# Fitting a minibinder to the strands of a Paenibacillus cupin

The binder covers a surface built mostly of β-strands on a cupin from Paenibacillus. Aromatic and aliphatic side chains lie across these strands, with polar residues among them and in the adjoining loops. All structures here are predicted, and every effect on binding is a computed judgement of the modelled interface, not a measurement.

Target sequence: MNTEFSEQEHGETGVKTSSEKMANGEQKYKMIAEDGSYYCRTVASAQGAWQNSHVHIKLTEFYVVQSGWIAYASYGEDQVLSIQVMREGEHIVVQPGVHHNVYMSANSVIHTIKYGLNTHSDWSASPELDCVTQTLMESELLQTYG

Starting binder, 69 residues: MKKEIEKKVKKYPVSKKQEESAIKILTEIYERADDEDLGMSIEKQVKLIVFIFKEPEDFDEKELIKILK

The predicted pose of the binder on its target:
Amino acid sequence: MNTEFSEQEHGETGVKTSSEKMANGEQKYKMIAEDGSYYCRTVASAQGAWQNSHVHIKLTEFYVVQSGWIAYASYGEDQVLSIQVMREGEHIVVQPGVHHNVYMSANSVIHTIKYGLNTHSDWSASPELDCVTQTLMESELLQTYG
Amino acid sequence: MKKEIEKKVKKYPVSKKQEESAIKILTEIYERADDEDLGMSIEKQVKLIVFIFKEPEDFDEKELIKILK
């Protein structure tokens, strides 16, 4: 989704806020400042689910697990799948060009910060990573990588 | 850069665990990037990182908007 919502402005603040319920049941609460700074709080549904795999060419992303756990999956240039289970208080910095996906456990919460210009041309879907990740069940993630 | 980050983070009234987490994260980010790469000043970056490590009951949307502004 592009900006994904109709935007709301907070008077003279210059920060736009929006919220969106994702197809996988996650609820996202976004804040975008005039300089392009991006913050998002994501709340998983009562069922765990994968997000959608993607890559940013220029943006750096930062994730912190506030509660629950997540699995972070990535492909590097060598297309070797890497999966890391992350628990409360743990973080990861996603460099530009890294294809990635996230599994959020039931009712988990994460914070996301994106650095740099957040445009459509910078976001690309990663269907190959989706094919690999979307079939991994929660028990496999915990048993193999947890 | 780590000493500079530590000095900036210590200005905020957060727990020792939260302070350590913020310092670790900011150090990792700045190992591979600078303010121009990130599009955000180190001062704004510190405020954001310190803020997100607050306890859920201390999370204040109005404060976050002020930081992002």

The binder's helix 2 lies against target F62, H91 and V93, helix 3 stretches from target D35 and Y115 to V64, and helix 4 covers target V15 and M31. Each round edits the current lead, the best design so far, and is compared with it.

## Helices 2 to 4 and the approach to helix 3

Round 1 makes the edits S21Q and F53Y in the starting binder. S21, in helix 2, has no lasting contact, while F53, in helix 3, rests on target V64. The variant ranks better and becomes the current lead, carrying both edits forward. Q21 still makes no steady contact, but Y53 keeps V64 and hydrogen-bonds to the backbone of target G89. Tyrosine probably suits this spot because it adds a hydroxyl without giving up the ring, although the edits are not tested separately.

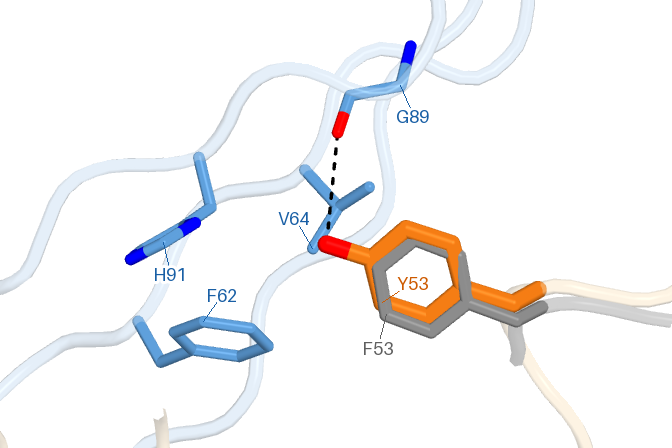
F53Y beside target F62, V64, G89 and H91, with the old side chain gray, the new one orange and target residues blue. These views use one predicted model apiece and draw its polar contacts as dashes; the text counts only contacts that most of the models share.

Round 2 changes helix 4 with L64T and L68H. Both leucines touch target M31, with L64 also on target Y39 and L68 on V15. The result ranks far worse, and no reliable binding arrangement emerges. Replacing both leucines with more polar residues probably weakens the cover over this hydrophobic patch.

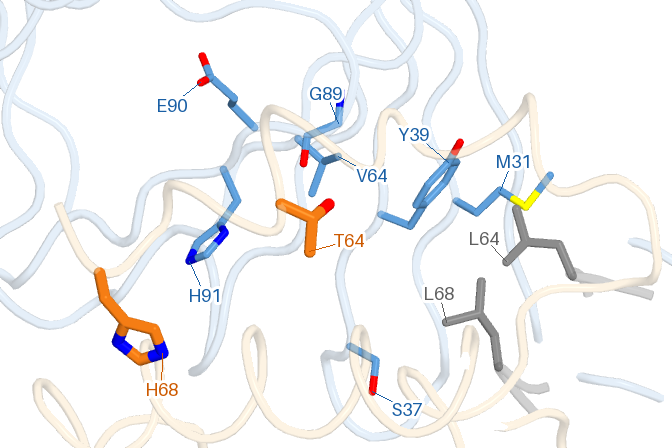
L64T and L68H, laid onto the earlier pose, with target M31, S37 and Y39.

In round 3 the edits are G39R and K44E. The binder's loop residue G39 grazes target D35 and S37, while K44, in helix 3, forms a salt bridge with D35 and a hydrogen bond to S37. This pair ranks far worse, leaving the binder's placement uncertain. Glutamate would face a like charge at D35, a plausible cause, though arginine may also crowd the loop.

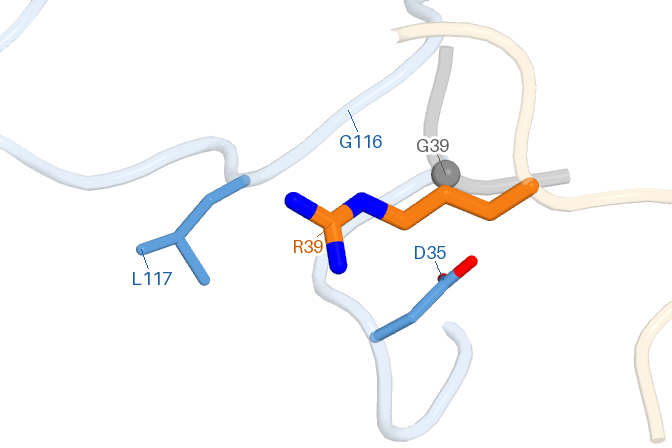
G39R with target D35, G116 and L117.

Round 4 pairs L38N with K54R, both in binder loops. L38 leans on target Y115 and shares a backbone hydrogen bond with target G116; K54 has no regular partner. The design ranks worse. N38 keeps the backbone bond but loses the packing, and R54 gains nothing, suggesting that leucine's nonpolar contact with the ring is useful.

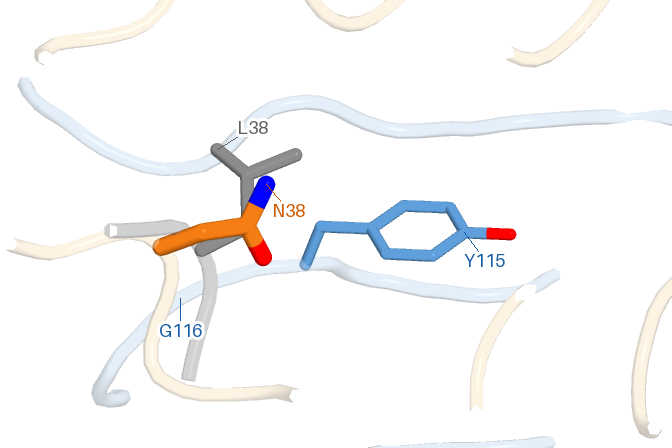
L38N next to target Y115 and G116.

Round 5 introduces E61L and L68D in helix 4, where both original residues touch target M31 and L68 also meets V15. It ranks far worse, without a dependable pose. Aspartate would put a charge against nonpolar side chains, which is likely costly, but the share due to E61L is unknown.

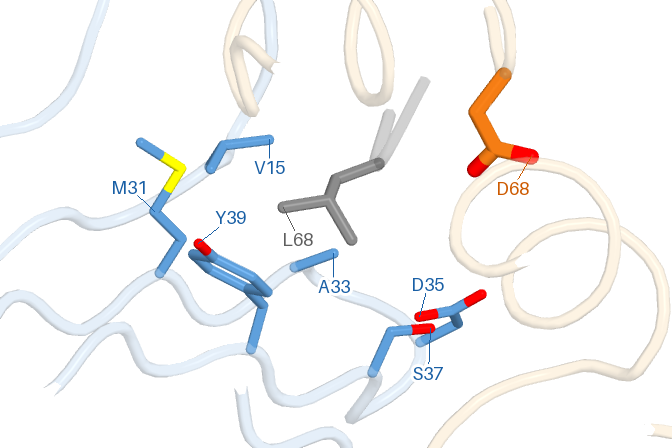
L68D, laid onto the earlier pose, near target V15, M31 and Y39.

Round 6 tests the loop edits A33N and G39D. Binder A33 only brushes target T60 and P96, as G39 does target D35 and S37. The variant ranks worse. N33 hydrogen-bonds to T60, and D39 meets target G36 and bonds to the G116 backbone, but helix 2 loses contacts from I29 to target F62 and from R32 to target V93. The new bonds may come at the price of a shifted helix.

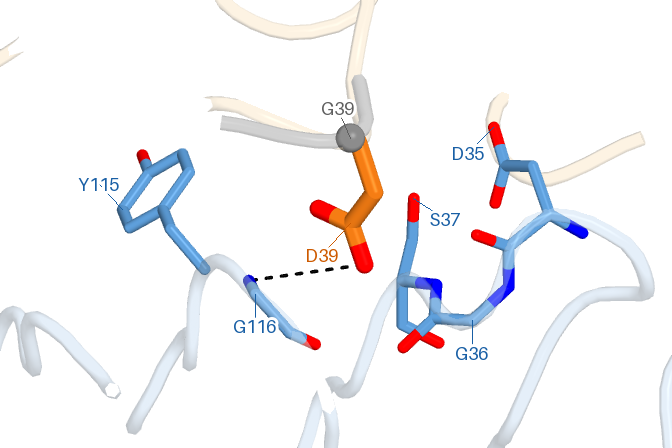
D39 from the G39D edit among target D35, G36, S37 and G116.

Round 7 combines L48N and E61P. L48, in helix 3, sits against target I113, and E61 against target M31. The ranking is far worse, and the model cannot place the binder with confidence. Asparagine is a poor partner for isoleucine, and proline can disturb a helix, so either edit could be responsible.

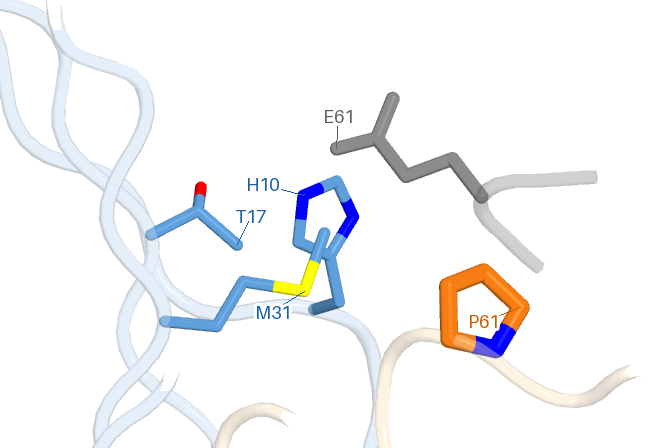
E61P, laid onto the earlier pose, with target H10, T17 and M31.

Round 8 tries L38N with G39I, changing the leucine on target Y115 and the glycine near target D35. These edits rank worse. N38 hardly reaches Y115 and no longer bonds to target G116, while I39 settles against target G36. A hydrophobic neighbour apparently does not make up for the missing leucine.

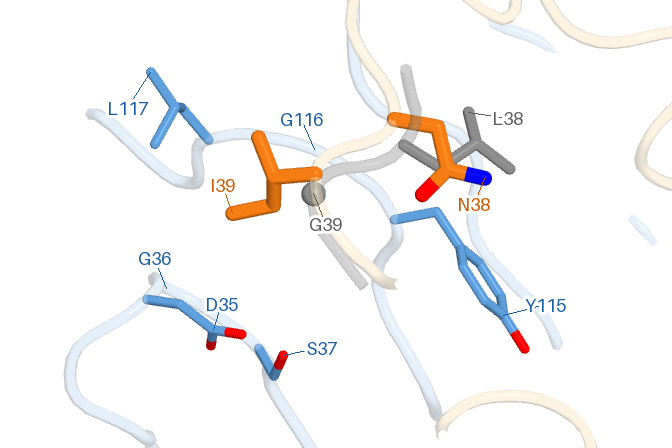
L38N and G39I near target G36, Y115 and G116.

## Helix 2 and its neighbours on the strands

Round 9 makes E28N and L38F. Binder E28 hydrogen-bonds to target H91 and touches V93, and L38 contacts target Y115 and G116. The design ranks far worse. Both replacements preserve those interactions, so the contacts do not explain the size of the drop.

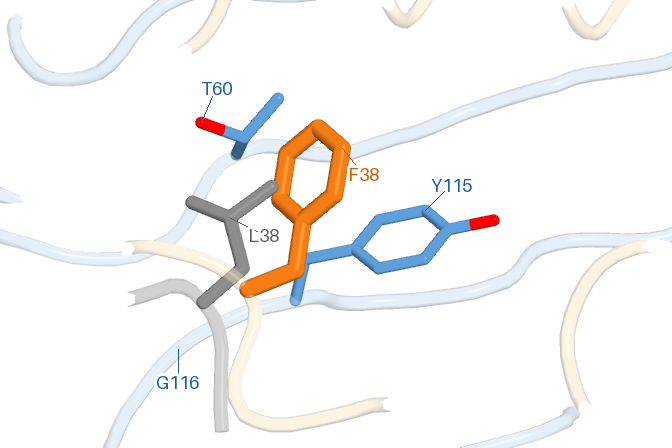
L38F with target T60, Y115 and G116.

Round 10 swaps two binder isoleucines through I29M and I52M. I29 touches target F62, V93 and Y115; I52 lies among target Y39, F62, V64 and H111, with a backbone hydrogen bond to H111. The pair ranks worse. M29 loses F62, and M52 reaches target I113 but gives up Y39 and the hydrogen bond. Compact, branched side chains may fit these sites more snugly than flexible methionine.

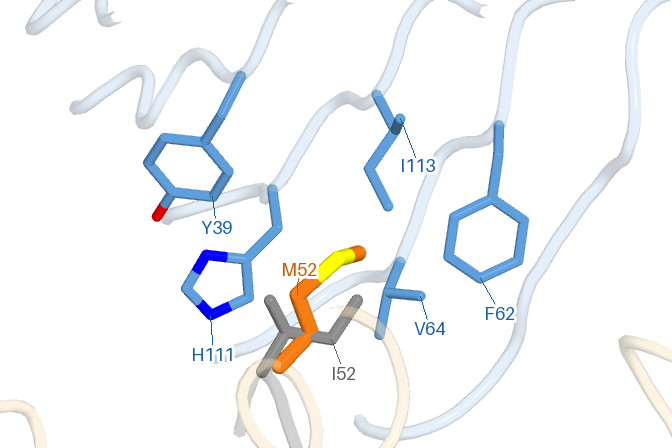
I52M among target Y39, F62, V64, H111 and I113.

The edits in round 11 are E28K, at the contact with target H91 and V93, and G39A, beside target D35 and S37. The variant ranks worse. K28 keeps both partners and adds a backbone hydrogen bond to target Q95, and A39 packs against D35 and S37. Binder I29 and R32 again slip off F62 and V93, which may outweigh these gains.

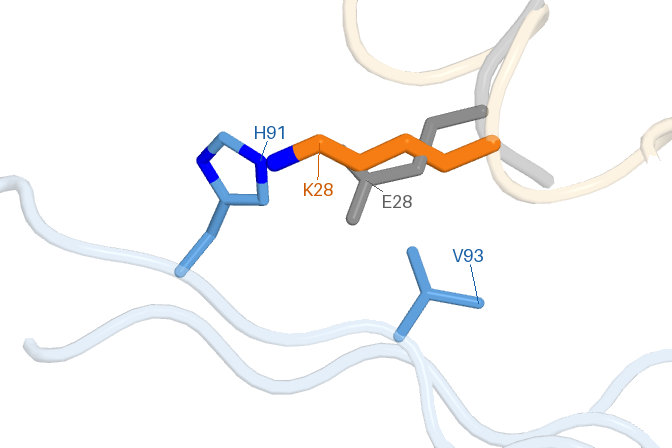
E28K facing target H91 and V93.

Round 12 applies Q45I and Y53F to helix 3. Q45 lies against target Y115, and Y53 joins target V64 and G89. This ranks far worse. I45 finds no steady partner, and F53 retains only V64, having no hydroxyl to offer G89. The result is consistent with a useful role for tyrosine, but the lost Y115 contact may matter too.

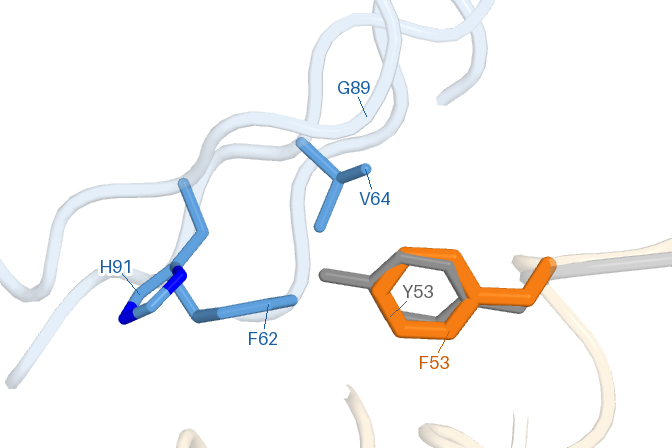
Y53F near target F62, V64, G89 and H91.

Round 13 brings together I25A in helix 2 and L68M in helix 4. I25 touches target F62, and L68 covers target V15 and M31. The design ranks better and takes over as the current lead, with both edits kept. A25 meets F62 and target H91, M68 extends to target Y38 and Y39, and binder Q45 hydrogen-bonds to target Y115. Alanine may let helix 2 sit closer while methionine covers more of the hydrophobic patch, but neither can be credited alone.

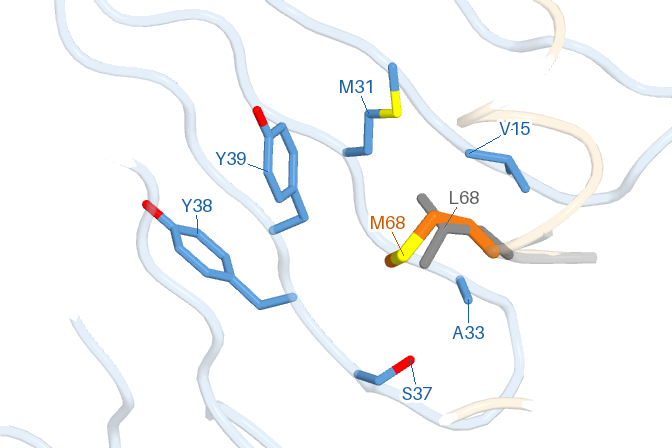
L68M with target V15, M31, Y38 and Y39.

## The rim of the interface and its polar contacts

Round 14 tests I29K and P56G. Binder I29 now rests on target F62, and the loop residue P56 on target Q66. The result ranks worse. K29 keeps F62 and hydrogen-bonds to target Y115, while G56 nearly loses Q66. A charge among aromatic rings or a loop loosened by glycine could account for the decline.

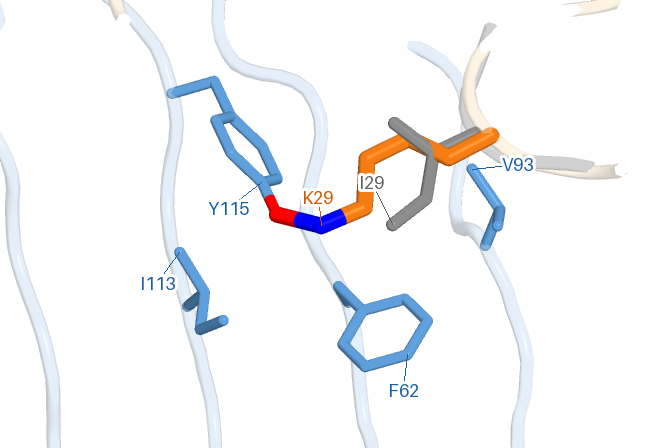
I29K among target F62, V93, I113 and Y115.

Round 15 makes E36Q and K54R at binder loop positions that lack steady contacts. The ranking stays about the same, so the current lead stands. Q36 hydrogen-bonds to target T60 and the K58 backbone, while R54 stays unengaged. Such peripheral bonds may merely replace bonds to water. The tolerance of R54 here also points toward L38N as the problem in round 4.

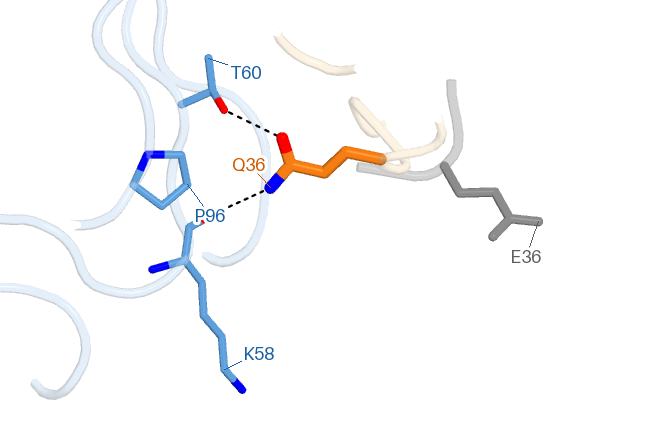
E36Q with target K58, T60 and P96, the old binder laid onto the new pose.

Round 16 pairs K24G with K69L. K24, in helix 2, touches target H91, and the terminal K69 touches target T13. The variant ranks about level and is not adopted. G24 has little contact with H91, while L69 spreads onto target G14 and V15. The changes may cancel, or both may matter little.

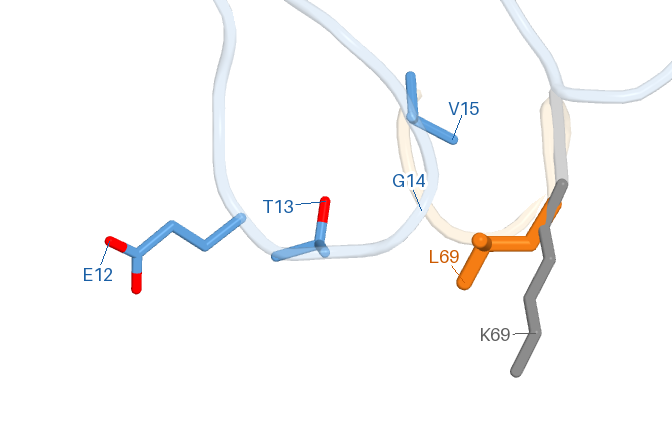
K69L beside target T13, G14 and V15.

Round 17 introduces Y53K and K69Q, replacing the binder's partners for target V64 and G89 and for target T13. It ranks worse. K53 preserves the packing and the hydrogen bond, and Q69 adds a bond to the T13 backbone. However, binder E55 comes close to the like charge of target E88, and helix 2 loses contacts with target V93. The rigid tyrosine ring may position the binder in a way lysine cannot.

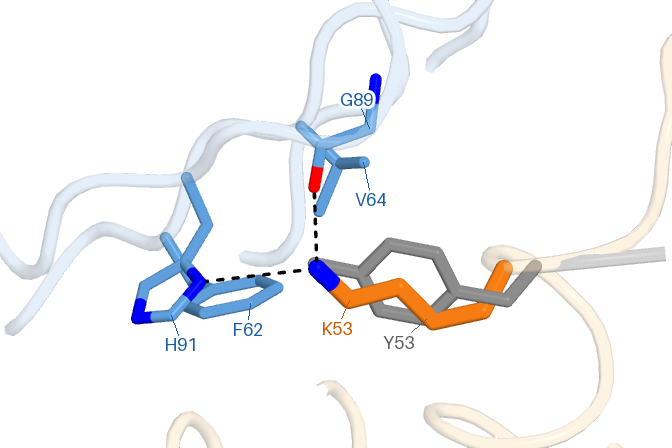
Y53K near target F62, V64, G89 and H91.

Round 18 makes R32Q and K44P. Binder R32 lies on target V93 and Q95, with a backbone hydrogen bond to Q95, and K44 engages target D35 and S37. The design ranks worse. Q32 retains both partners, but P44 loses its contacts and binder M40 leaves target Y115. Loss of the salt bridge is a likely contributor, as is proline's effect on helix 3.

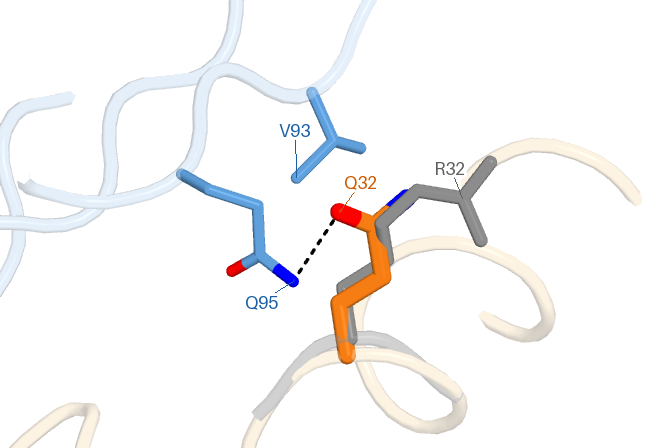
R32Q against target V93 and Q95.

## The interface as a whole

The best design overall comes from round 13 and carries S21Q, I25A, F53Y and L68M. It ranks far better than the start, and its interface is predicted with confidence.

Final binder: MKKEIEKKVKKYPVSKKQEEQAIKALTEIYERADDEDLGMSIEKQVKLIVFIYKEPEDFDEKELIKIMK

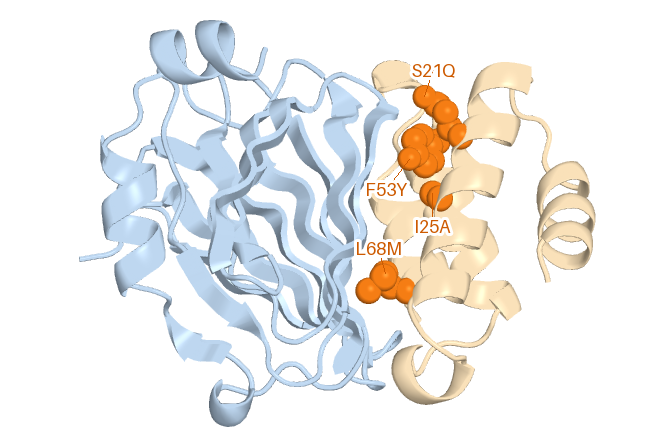
The final complex, with the target pale blue, the binder pale orange and side chains that differ from the start as orange spheres.

The predictions favor nonpolar cover over the target's strands. Binder L64, I65 and M68 cover the patch around target M31, L48 and I52 meet target I113, and A25, I29 and I49 lie on target F62. In the loop, leucine at binder position 38 is favored against target Y115, beside a glycine at binder position 39.

Around this packing, they favor a few well-placed polar groups from the binder: K44 opposite target D35, Q45 at target Y115, E28 at target H91, and Y53 with its ring on target V64 and its hydroxyl toward G89.

Because the edits come in pairs, these preferences remain inferences. The predictions argue against polar or charged replacements at binder positions 48, 64 and 68, an acid facing target D35, proline in the contacting helices, and extra hydrogen bonds gained at the expense of packing.